Mutations in an antibody Fv modelled against a PepSY domain-containing protein

The starting design, an antibody Fv, sat across a helix and a neighboring loop and strands of the target, a PepSY domain-containing protein from Planctomycetota. All structures and outcomes came from computation, and none was confirmed by experiment.

Target sequence: MAAQKQEEKHPDHDKPVHPQMNGIVGEQVMHQLGQPSGLLRVQVRKLWEDRYRVNIFVGVDAACATVAHSYFLVVDGEGKIVASTPKITRKY

Starting design: VH: EVQLLESGGGLVQPGGSLRLSCAASGFISSKDYMNWVRQAPGKGLEWVSSISGRFGFTYYADSLKGRFTISRDNSKNTLYLQMNSLRAEDTAVYYCARTDIDGRTIWGQGTLVTVSS VL: QSVLTQPPSASGTPGQRVTISCTGTSSNLGDDTYVSWYQQLPGTAPKLLIYGNSNRPSGVPNRFSGSKSGTSASLAISGLRSEDFADYYCGTRDSDWTEMVFGGGTRLEIK

Predicted structure:
Amino acid sequence: MAAQKQEEKHPDHDKPVHPQMNGIVGEQVMHQLGQPSGLLRVQVRKLWEDRYRVNIFVGVDAACATVAHSYFLVVDGEGKIVASTPKITRKY
Amino acid sequence: EVQLLESGGGLVQPGGSLRLSCAASGFISSKDYMNWVRQAPGKGLEWVSSISGRFGFTYYADSLKGRFTISRDNSKNTLYLQMNSLRAEDTAVYYCARTDIDGRTIWGQGTLVTVSS
Amino acid sequence: QSVLTQPPSASGTPGQRVTISCTGTSSNLGDDTYVSWYQQLPGTAPKLLIYGNSNRPSGVPNRFSGSKSGTSASLAISGLRSEDFADYYCGTRDSDWTEMVFGGGTRLEIK
């Protein structure tokens, strides 16, 4: 995995620049949980600092969508999940 | 500096298949998204598909109805788009694009796909 | 037809300032989204002008600027020059980062 070894930490910036962070966080949840049948949306909300809420919506369409799972997360500066409430376990 | 070069475009009949390739030169991070975006003649940009770098999740525009498959080969630094059941409305220039963690998107030069009998 | 709305055309004279608007929804151009702007010269691939709502990549002149407020974004081009004749596209990813979203494009004419 040479490309990953060549990734350098970005210099300390004043800019709040990780536009992809929501995607990174949501994909980590899905990687750990698995993908449920009928998945409609992985909703990711930044709450404050390094805290996030992720909701997994399932159903046949948006009108019938339900939240199958909801997690409160703490992530590090790379977007790695360091804590989750409830604990994420593989269900799918 | 990363450069992207698409290939594999050409003339194909409706119902046919074609595989596009995008060779990347230079460093592609495991956190980059790789994307296919198309542009029909005289029309605007239309997102086709994306693949994430860390876990390889794939995303597709709803209009494709499962006809296209995005994939990547990290050992060859190459992105692919397998296109099946091609239709006249798939005629477009297909661009490969890399989006980095800061949201910067760079584009290849494009490859033309013409679907015509 | 495009998910983001742009005027189909804009015009100005050399030296003038012009703005190009881009309007979306809370899910594709709301608080958790970041707007990019692309310039497409005739017969060429798109080129990044602005990312992260207002950041210019290296090599883009400071007469190009971007802003975002609510569910709308603007590209401003000051000191218009004849080489600014191009199509301009806004683009985002949705707030969950599952799809790229583009405006319909704006053709900028210079007198």

Numbering is sequential along each chain. Residues marked HC or LC belong to the binder's heavy or light chain, and all others to the target.

On the helix, Glu27 accepted hydrogen bonds from HC Tyr33, HC Ser52 and HC Tyr59, with HC Phe55 and HC Phe57 alongside. HC Ile101, LC Tyr34 and LC Trp97 covered the region around Pro19 and Gln20. Salt bridges joined HC Lys31 to Glu78 and LC Asp96 to Arg41. Each mutant was made from the running best and compared with it.

Mutant 1. HC Ser29→Val and HC Ser30→Tyr replaced CDR-H1 serines that had no stable target contact. The pair was computed to be unfavorable. The model could not place the mutant reliably. Larger side chains may have disturbed the loop, but the contacts offered no explanation.

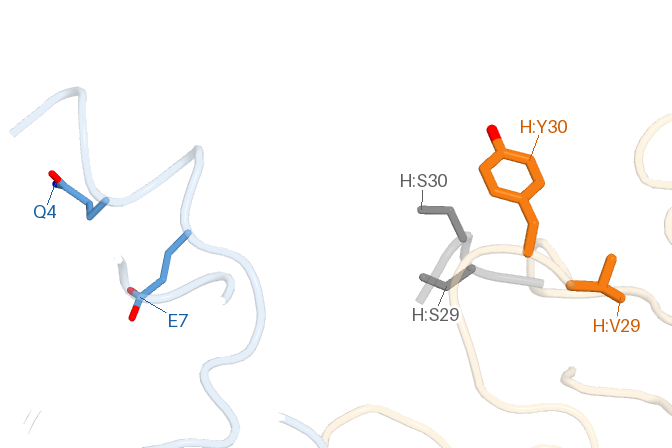
HC Ser29→Val and HC Ser30→Tyr with Gln4 and Glu7; close-ups show old side chains in gray, new ones in orange and target residues in blue. Dashes in these pictures mark polar contacts in a single prediction; some don't hold up in repeat predictions, and the text doesn't count them.

Mutant 2. HC Asp100→Tyr changed a residue that grazed Gln20, and LC Tyr34→Asn removed a ring resting against Pro19. This mutant underperformed in silico. Its placement was uncertain, and either added bulk in CDR-H3 or poorer nonpolar cover for the proline could have been responsible.

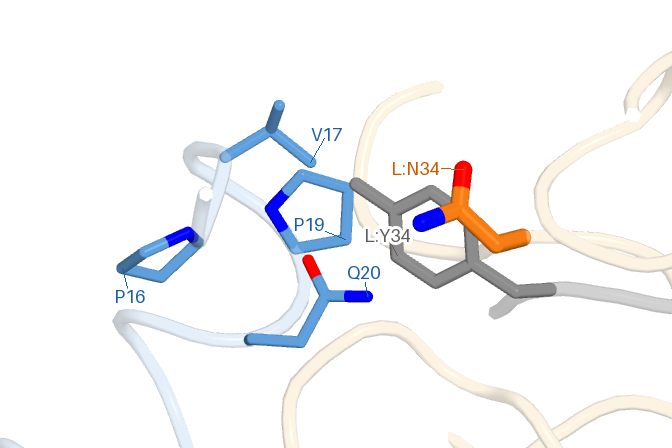
LC Tyr34→Asn with Pro16, Val17, Pro19 and Gln20.

Mutant 3. HC Tyr33→Trp altered a residue that touched Gln20 and hydrogen-bonded to Glu27, while HC Phe57→Lys replaced a ring lying against Glu27 and Met30. The result ranked far worse. No dependable binding mode emerged. Losing a hydroxyl and an aromatic face together probably undermined the site around Glu27, even with a positive charge on offer.

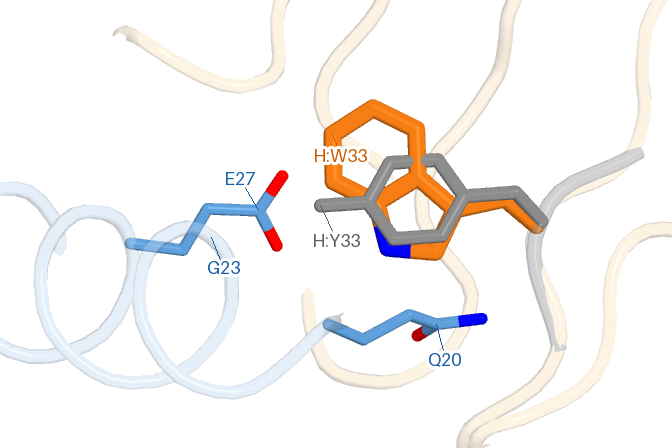
HC Tyr33→Trp, overlaid on the earlier design's pose, with Gln20, Gly23 and Glu27.

Mutant 4. HC Phe57→Asn replaced the same ring, and LC Asp96→Trp removed the acid that paired with Arg41 and hydrogen-bonded to the Val44 backbone. By the model, this mutant was less likely to bind. The asparagine hydrogen-bonded to Glu27 and the tryptophan leaned on Arg41, but the binder shifted and lost contacts with Pro19, Gln20 and Asn22. The new interactions apparently did not repay the combined losses.

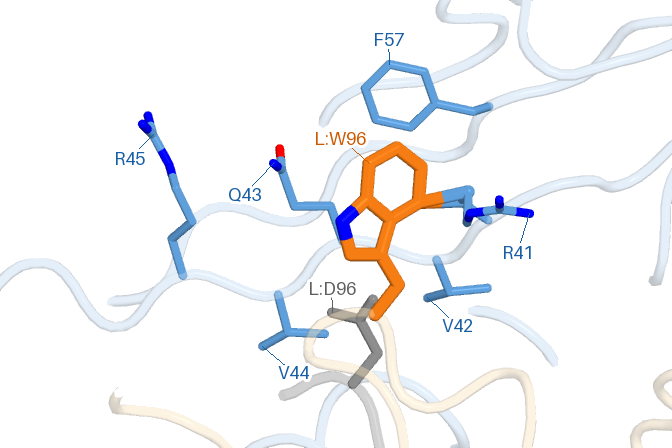
LC Asp96→Trp with the target's Arg41 through Arg45 and Phe57.

Mutant 5. HC Tyr33→Phe removed only the hydroxyl that bonded to Glu27 from the ring touching Gln20. It ranked worse. The ring still met Gln20, but the pose moved and HC Tyr59 also lost its bond to Glu27. Although the HC Phe55 backbone gained one, the tyrosine hydroxyl appeared important for holding the glutamate.

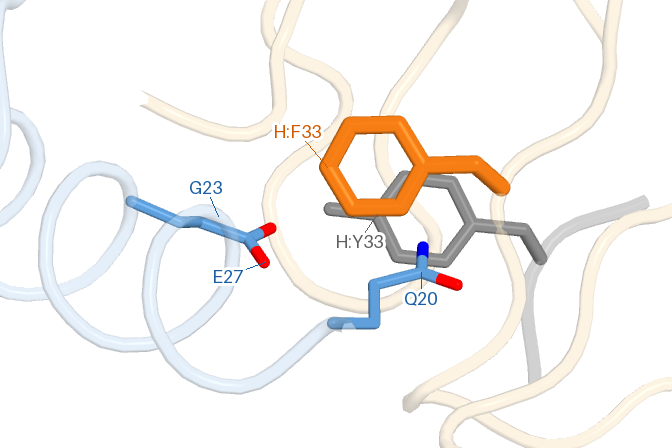
HC Tyr33→Phe with Gln20, Gly23 and Glu27.

Mutant 6. HC Gly53→Leu added a side chain at a CDR-H2 position with no lasting target contact. The mutant outperformed in silico and became the running best. The leucine made no steady contact either, but the binder settled differently. HC Tyr33 pressed against Glu27, HC Arg54 bonded to the Glu78 backbone and LC Tyr34 reached Val17, while LC hydrogen bonds to Asn22 and Val44 disappeared. The benefit was probably indirect, perhaps from restricting the loop's shape.

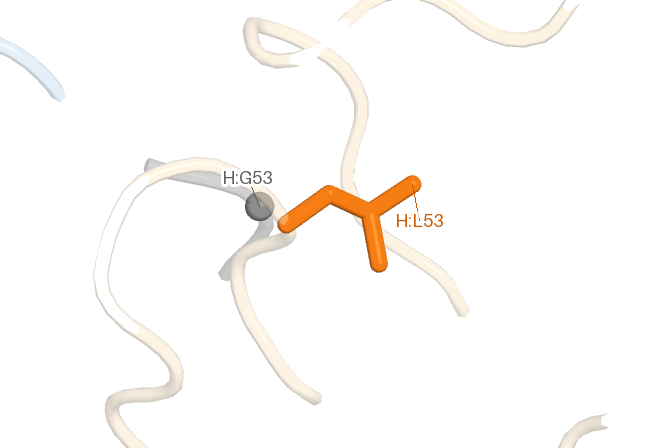
HC Gly53→Leu, with the old binder overlaid on the new pose and no target residue near enough to draw.

Mutant 7. LC Tyr34→Val shortened a residue touching Val17 and Pro19, and LC Tyr51→Thr changed a framework residue without steady contacts. The ranking was essentially unchanged, so neither was kept. Valine still met Pro19, though HC Ile101 lost a backbone hydrogen bond to Gln20. A small nonpolar group seemed sufficient beside the proline.

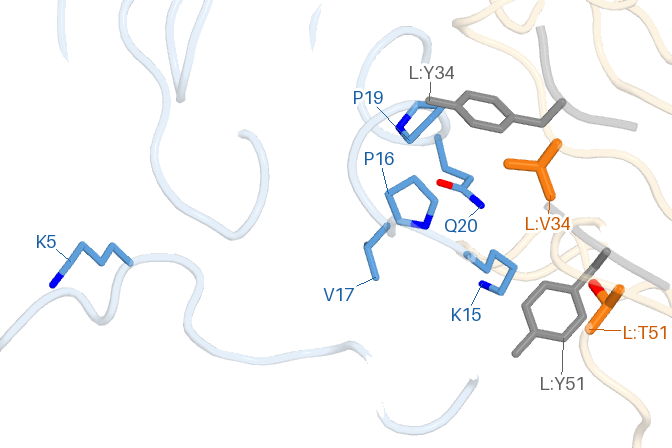
LC Tyr34→Val and LC Tyr51→Thr with Lys5, Val17, Pro19 and Gln20.

Mutant 8. LC Ser58→Phe enlarged a CDR-L2 residue that did not consistently meet the target. The mutation was computed to be neutral and was not retained. The ring found no partner, and a contact lost between HC Phe57 and His31 had no evident cost.

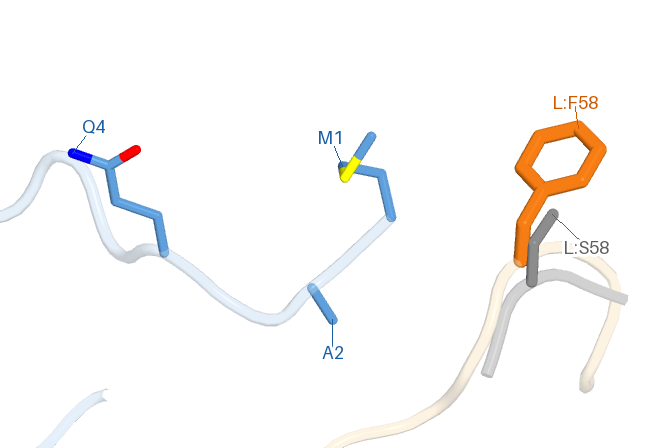
LC Ser58→Phe with Met1, Ala2 and Gln4.

Mutant 9. HC Ser52→Val replaced a small hydrogen-bond donor to Glu27 with a branched, nonpolar residue. The model judged it far less likely to bind. The complex could not be positioned with confidence, plausibly because valine crowded the glutamate and its other partners.

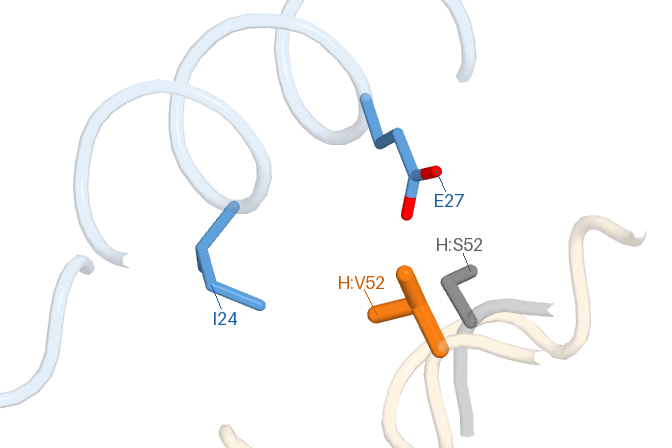
HC Ser52→Val with Ile24 and Glu27.

Mutant 10. LC Tyr51→Ile changed, on its own, the framework tyrosine that lacked stable contacts. It performed comparably in silico and was set aside. Isoleucine did not engage the target either, and HC Phe57 again lost His31 without apparent penalty.

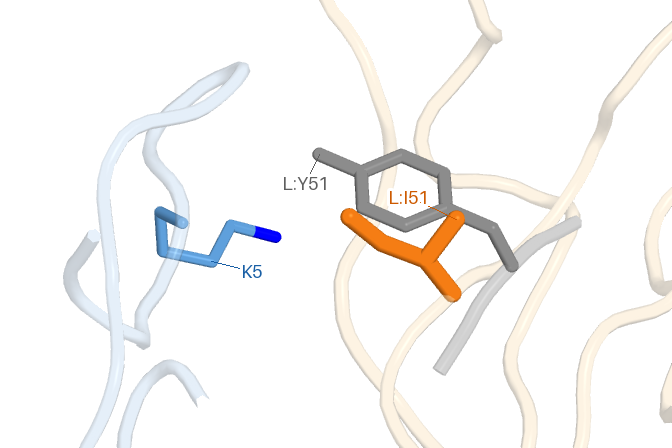
LC Tyr51→Ile with Lys5.

Mutant 11. HC Lys31→Leu replaced a lysine that lay against Ile24 and Glu78 and formed a salt bridge with the latter. The mutation was computed to be favorable and was carried forward. Leucine touched both residues without the charge. As the pose adjusted, HC Tyr33 moved from Gln20 to Ile24, which HC Ile101 left. Nonpolar contact with Ile24 probably mattered more than the ion pair, whose charges water can also satisfy.

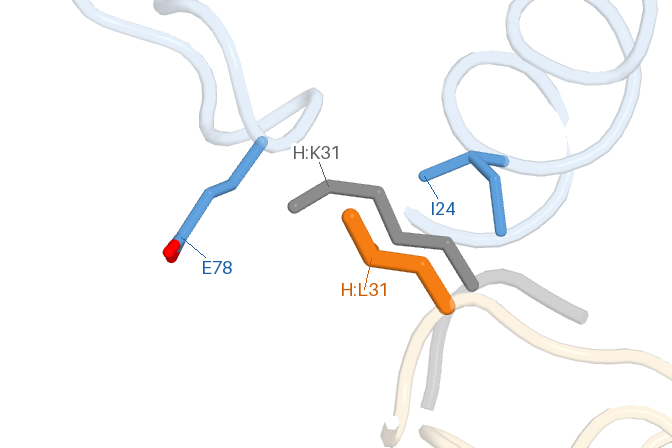
HC Lys31→Leu with Ile24 and Glu78.

Mutant 12. HC Asp100→Glu lengthened the acid at the edge of Gln20. HC Ile101→Tyr replaced a residue that touched His18 and Met21 and shared a backbone hydrogen bond with Gln20. The pair underperformed by a wide margin in silico. The glutamate found no partner, and the tyrosine met Pro19 and Met21 without the backbone bond. The binder shifted, and HC Asp102 lost its bond to His18, suggesting that one or both larger residues displaced CDR-H3.

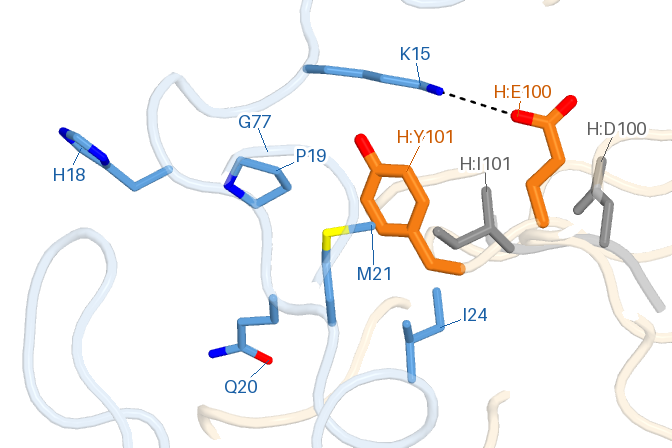
HC Asp100→Glu and HC Ile101→Tyr with His18, Pro19, Gln20 and Met21.

Mutant 13. HC Ser52→Gly removed the serine side chain bonded to Glu27, and LC Asp94→Asn neutralized a CDR-L3 residue with no steady contact. The pair ranked better and became the running best. Glycine only brushed Glu27, and the asparagine stayed unengaged. In the shifted pose, LC Trp97 left Gln20 for Gly26, Val42 and Val44. Together with the valine mutant, this suggested that space at HC position 52 mattered more than its hydrogen bond, although neither mutation could be credited alone.

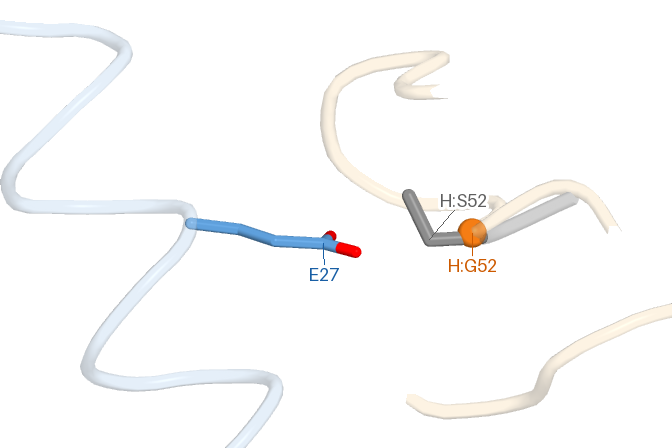
HC Ser52→Gly with Glu27.

Mutant 14. HC Thr99→Val exchanged a hydroxyl for a methyl group in a residue touching Gln20. The model found it about equally likely to bind, and threonine stayed. Valine preserved the contact, suggesting that shape sufficed there. HC Tyr33 gained contacts with Gly23 and Ile24 to no clear advantage.

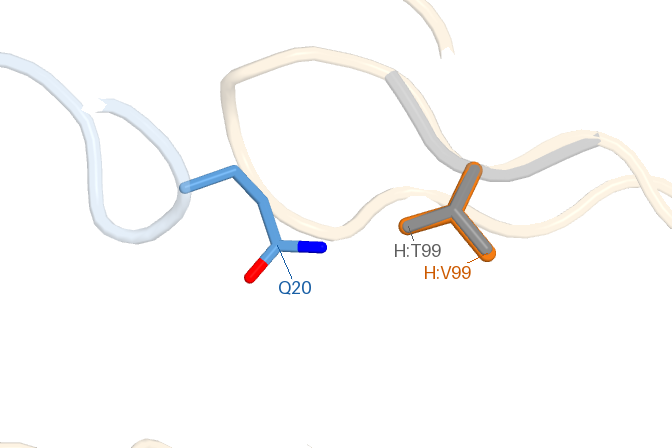
HC Thr99→Val with Gln20.

Mutant 15. LC Ser54→Ala trimmed a CDR-L2 residue with no persistent target contact. It ranked level with the running best and was not kept. Alanine likewise made no contact, so the hydroxyl seemed dispensable.

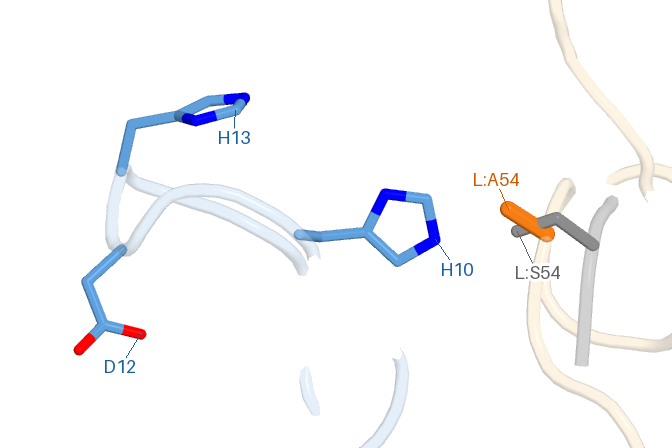
LC Ser54→Ala with His10, Asp12 and His13.

Mutant 16. LC Ser54→Asp put a negative charge at the same unengaged position. This too was computed to be neutral and was dropped. The acid found no partner, and new HC Tyr33 contacts with Gln20 and Ile24 made no evident difference.

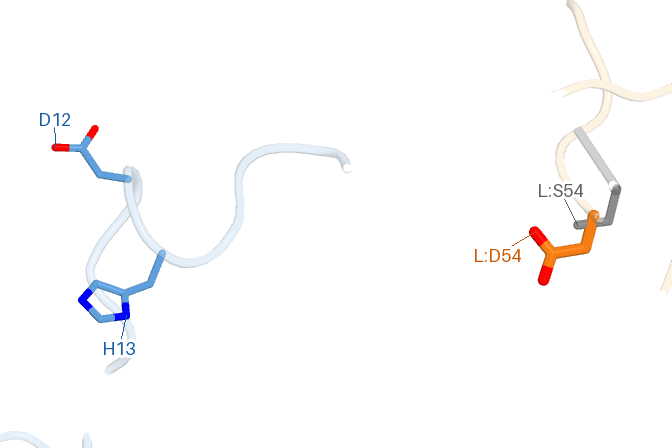
LC Ser54→Asp with Asp12 and His13.

Mutant 17. HC Leu31→Asn made the residue against Ile24 and Glu78 polar, and LC Asp96→Tyr removed the salt bridge to Arg41. The model rated this mutant less likely to bind. Asparagine touched Ile24 and bonded to the Glu78 backbone, while tyrosine lay along Arg41 and Gln43. LC Trp97 returned to Gln20, losing Gly26 and Val42. Either the weaker nonpolar contact or the missing charge could have accounted for the decline.

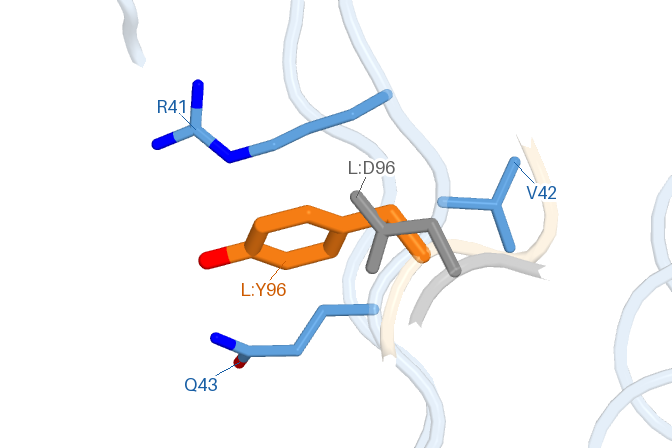
LC Asp96→Tyr with Arg41, Val42 and Gln43.

Mutant 18. HC Phe55→Tyr added a hydroxyl to the ring spanning Glu27, Gln28 and His31. It performed about equally in silico and was not adopted. Tyrosine kept those contacts and hydrogen-bonded to Gln28, but the pose moved and LC Trp97 lost Gly26 and Val42. The gains and losses may have cancelled.

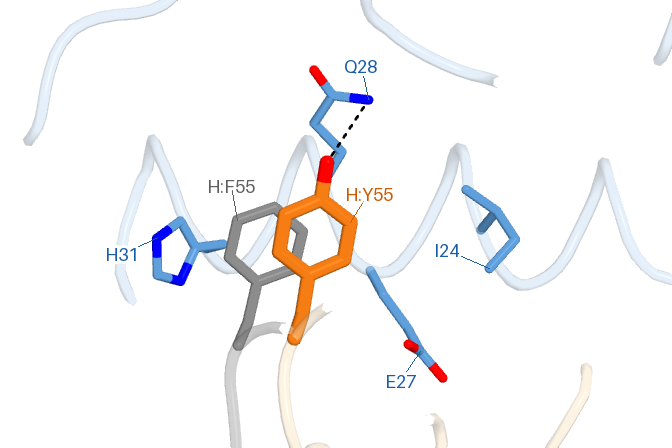
HC Phe55→Tyr with Ile24, Glu27, Gln28 and His31.

The best design overall was mutant 13, carrying HC Lys31→Leu, HC Ser52→Gly, HC Gly53→Leu and LC Asp94→Asn. It ranked far better than the start, and its interface was predicted with confidence.

Final design: VH: EVQLLESGGGLVQPGGSLRLSCAASGFISSLDYMNWVRQAPGKGLEWVSSIGLRFGFTYYADSLKGRFTISRDNSKNTLYLQMNSLRAEDTAVYYCARTDIDGRTIWGQGTLVTVSS VL: QSVLTQPPSASGTPGQRVTISCTGTSSNLGDDTYVSWYQQLPGTAPKLLIYGNSNRPSGVPNRFSGSKSGTSASLAISGLRSEDFADYYCGTRNSDWTEMVFGGGTRLEIK

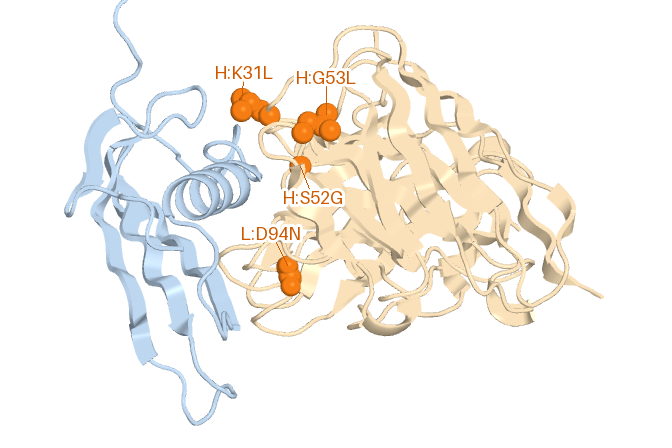
The whole final complex, with the target in pale blue, the binder in pale orange and side chains differing from the start as orange spheres.

The predictions favored a binder built around Glu27, with hydroxyls from HC Tyr33 and HC Tyr59 and aromatic cover along the helix from HC Phe55 and HC Phe57. They also favored a very small residue at HC position 52, leucine over glycine at HC position 53, and a nonpolar side chain at HC position 31 against Ile24.

In the preferred model, HC Thr99, HC Ile101 and HC Asp102 fitted the stretch from His18 to Met21, and LC Tyr34 covered Pro19, where valine also seemed adequate. LC Trp97 bridged Gly23 and Gly26, which have no side chains to obstruct a broad ring, and the nonpolar Val42 and Val44. The acids LC Asp96 and LC Asp32 paired with Arg41 and Arg45.

The clearest changes to avoid, by the model, were branching at HC position 52 and removing the HC Tyr33 hydroxyl. Enlarging HC positions 100 and 101, replacing HC Phe57 with a polar residue and exchanging LC Asp96 for an aromatic one were also disfavored, though only ever tested in pairs. Mutations at LC positions 51, 54 and 58 offered no predicted gain.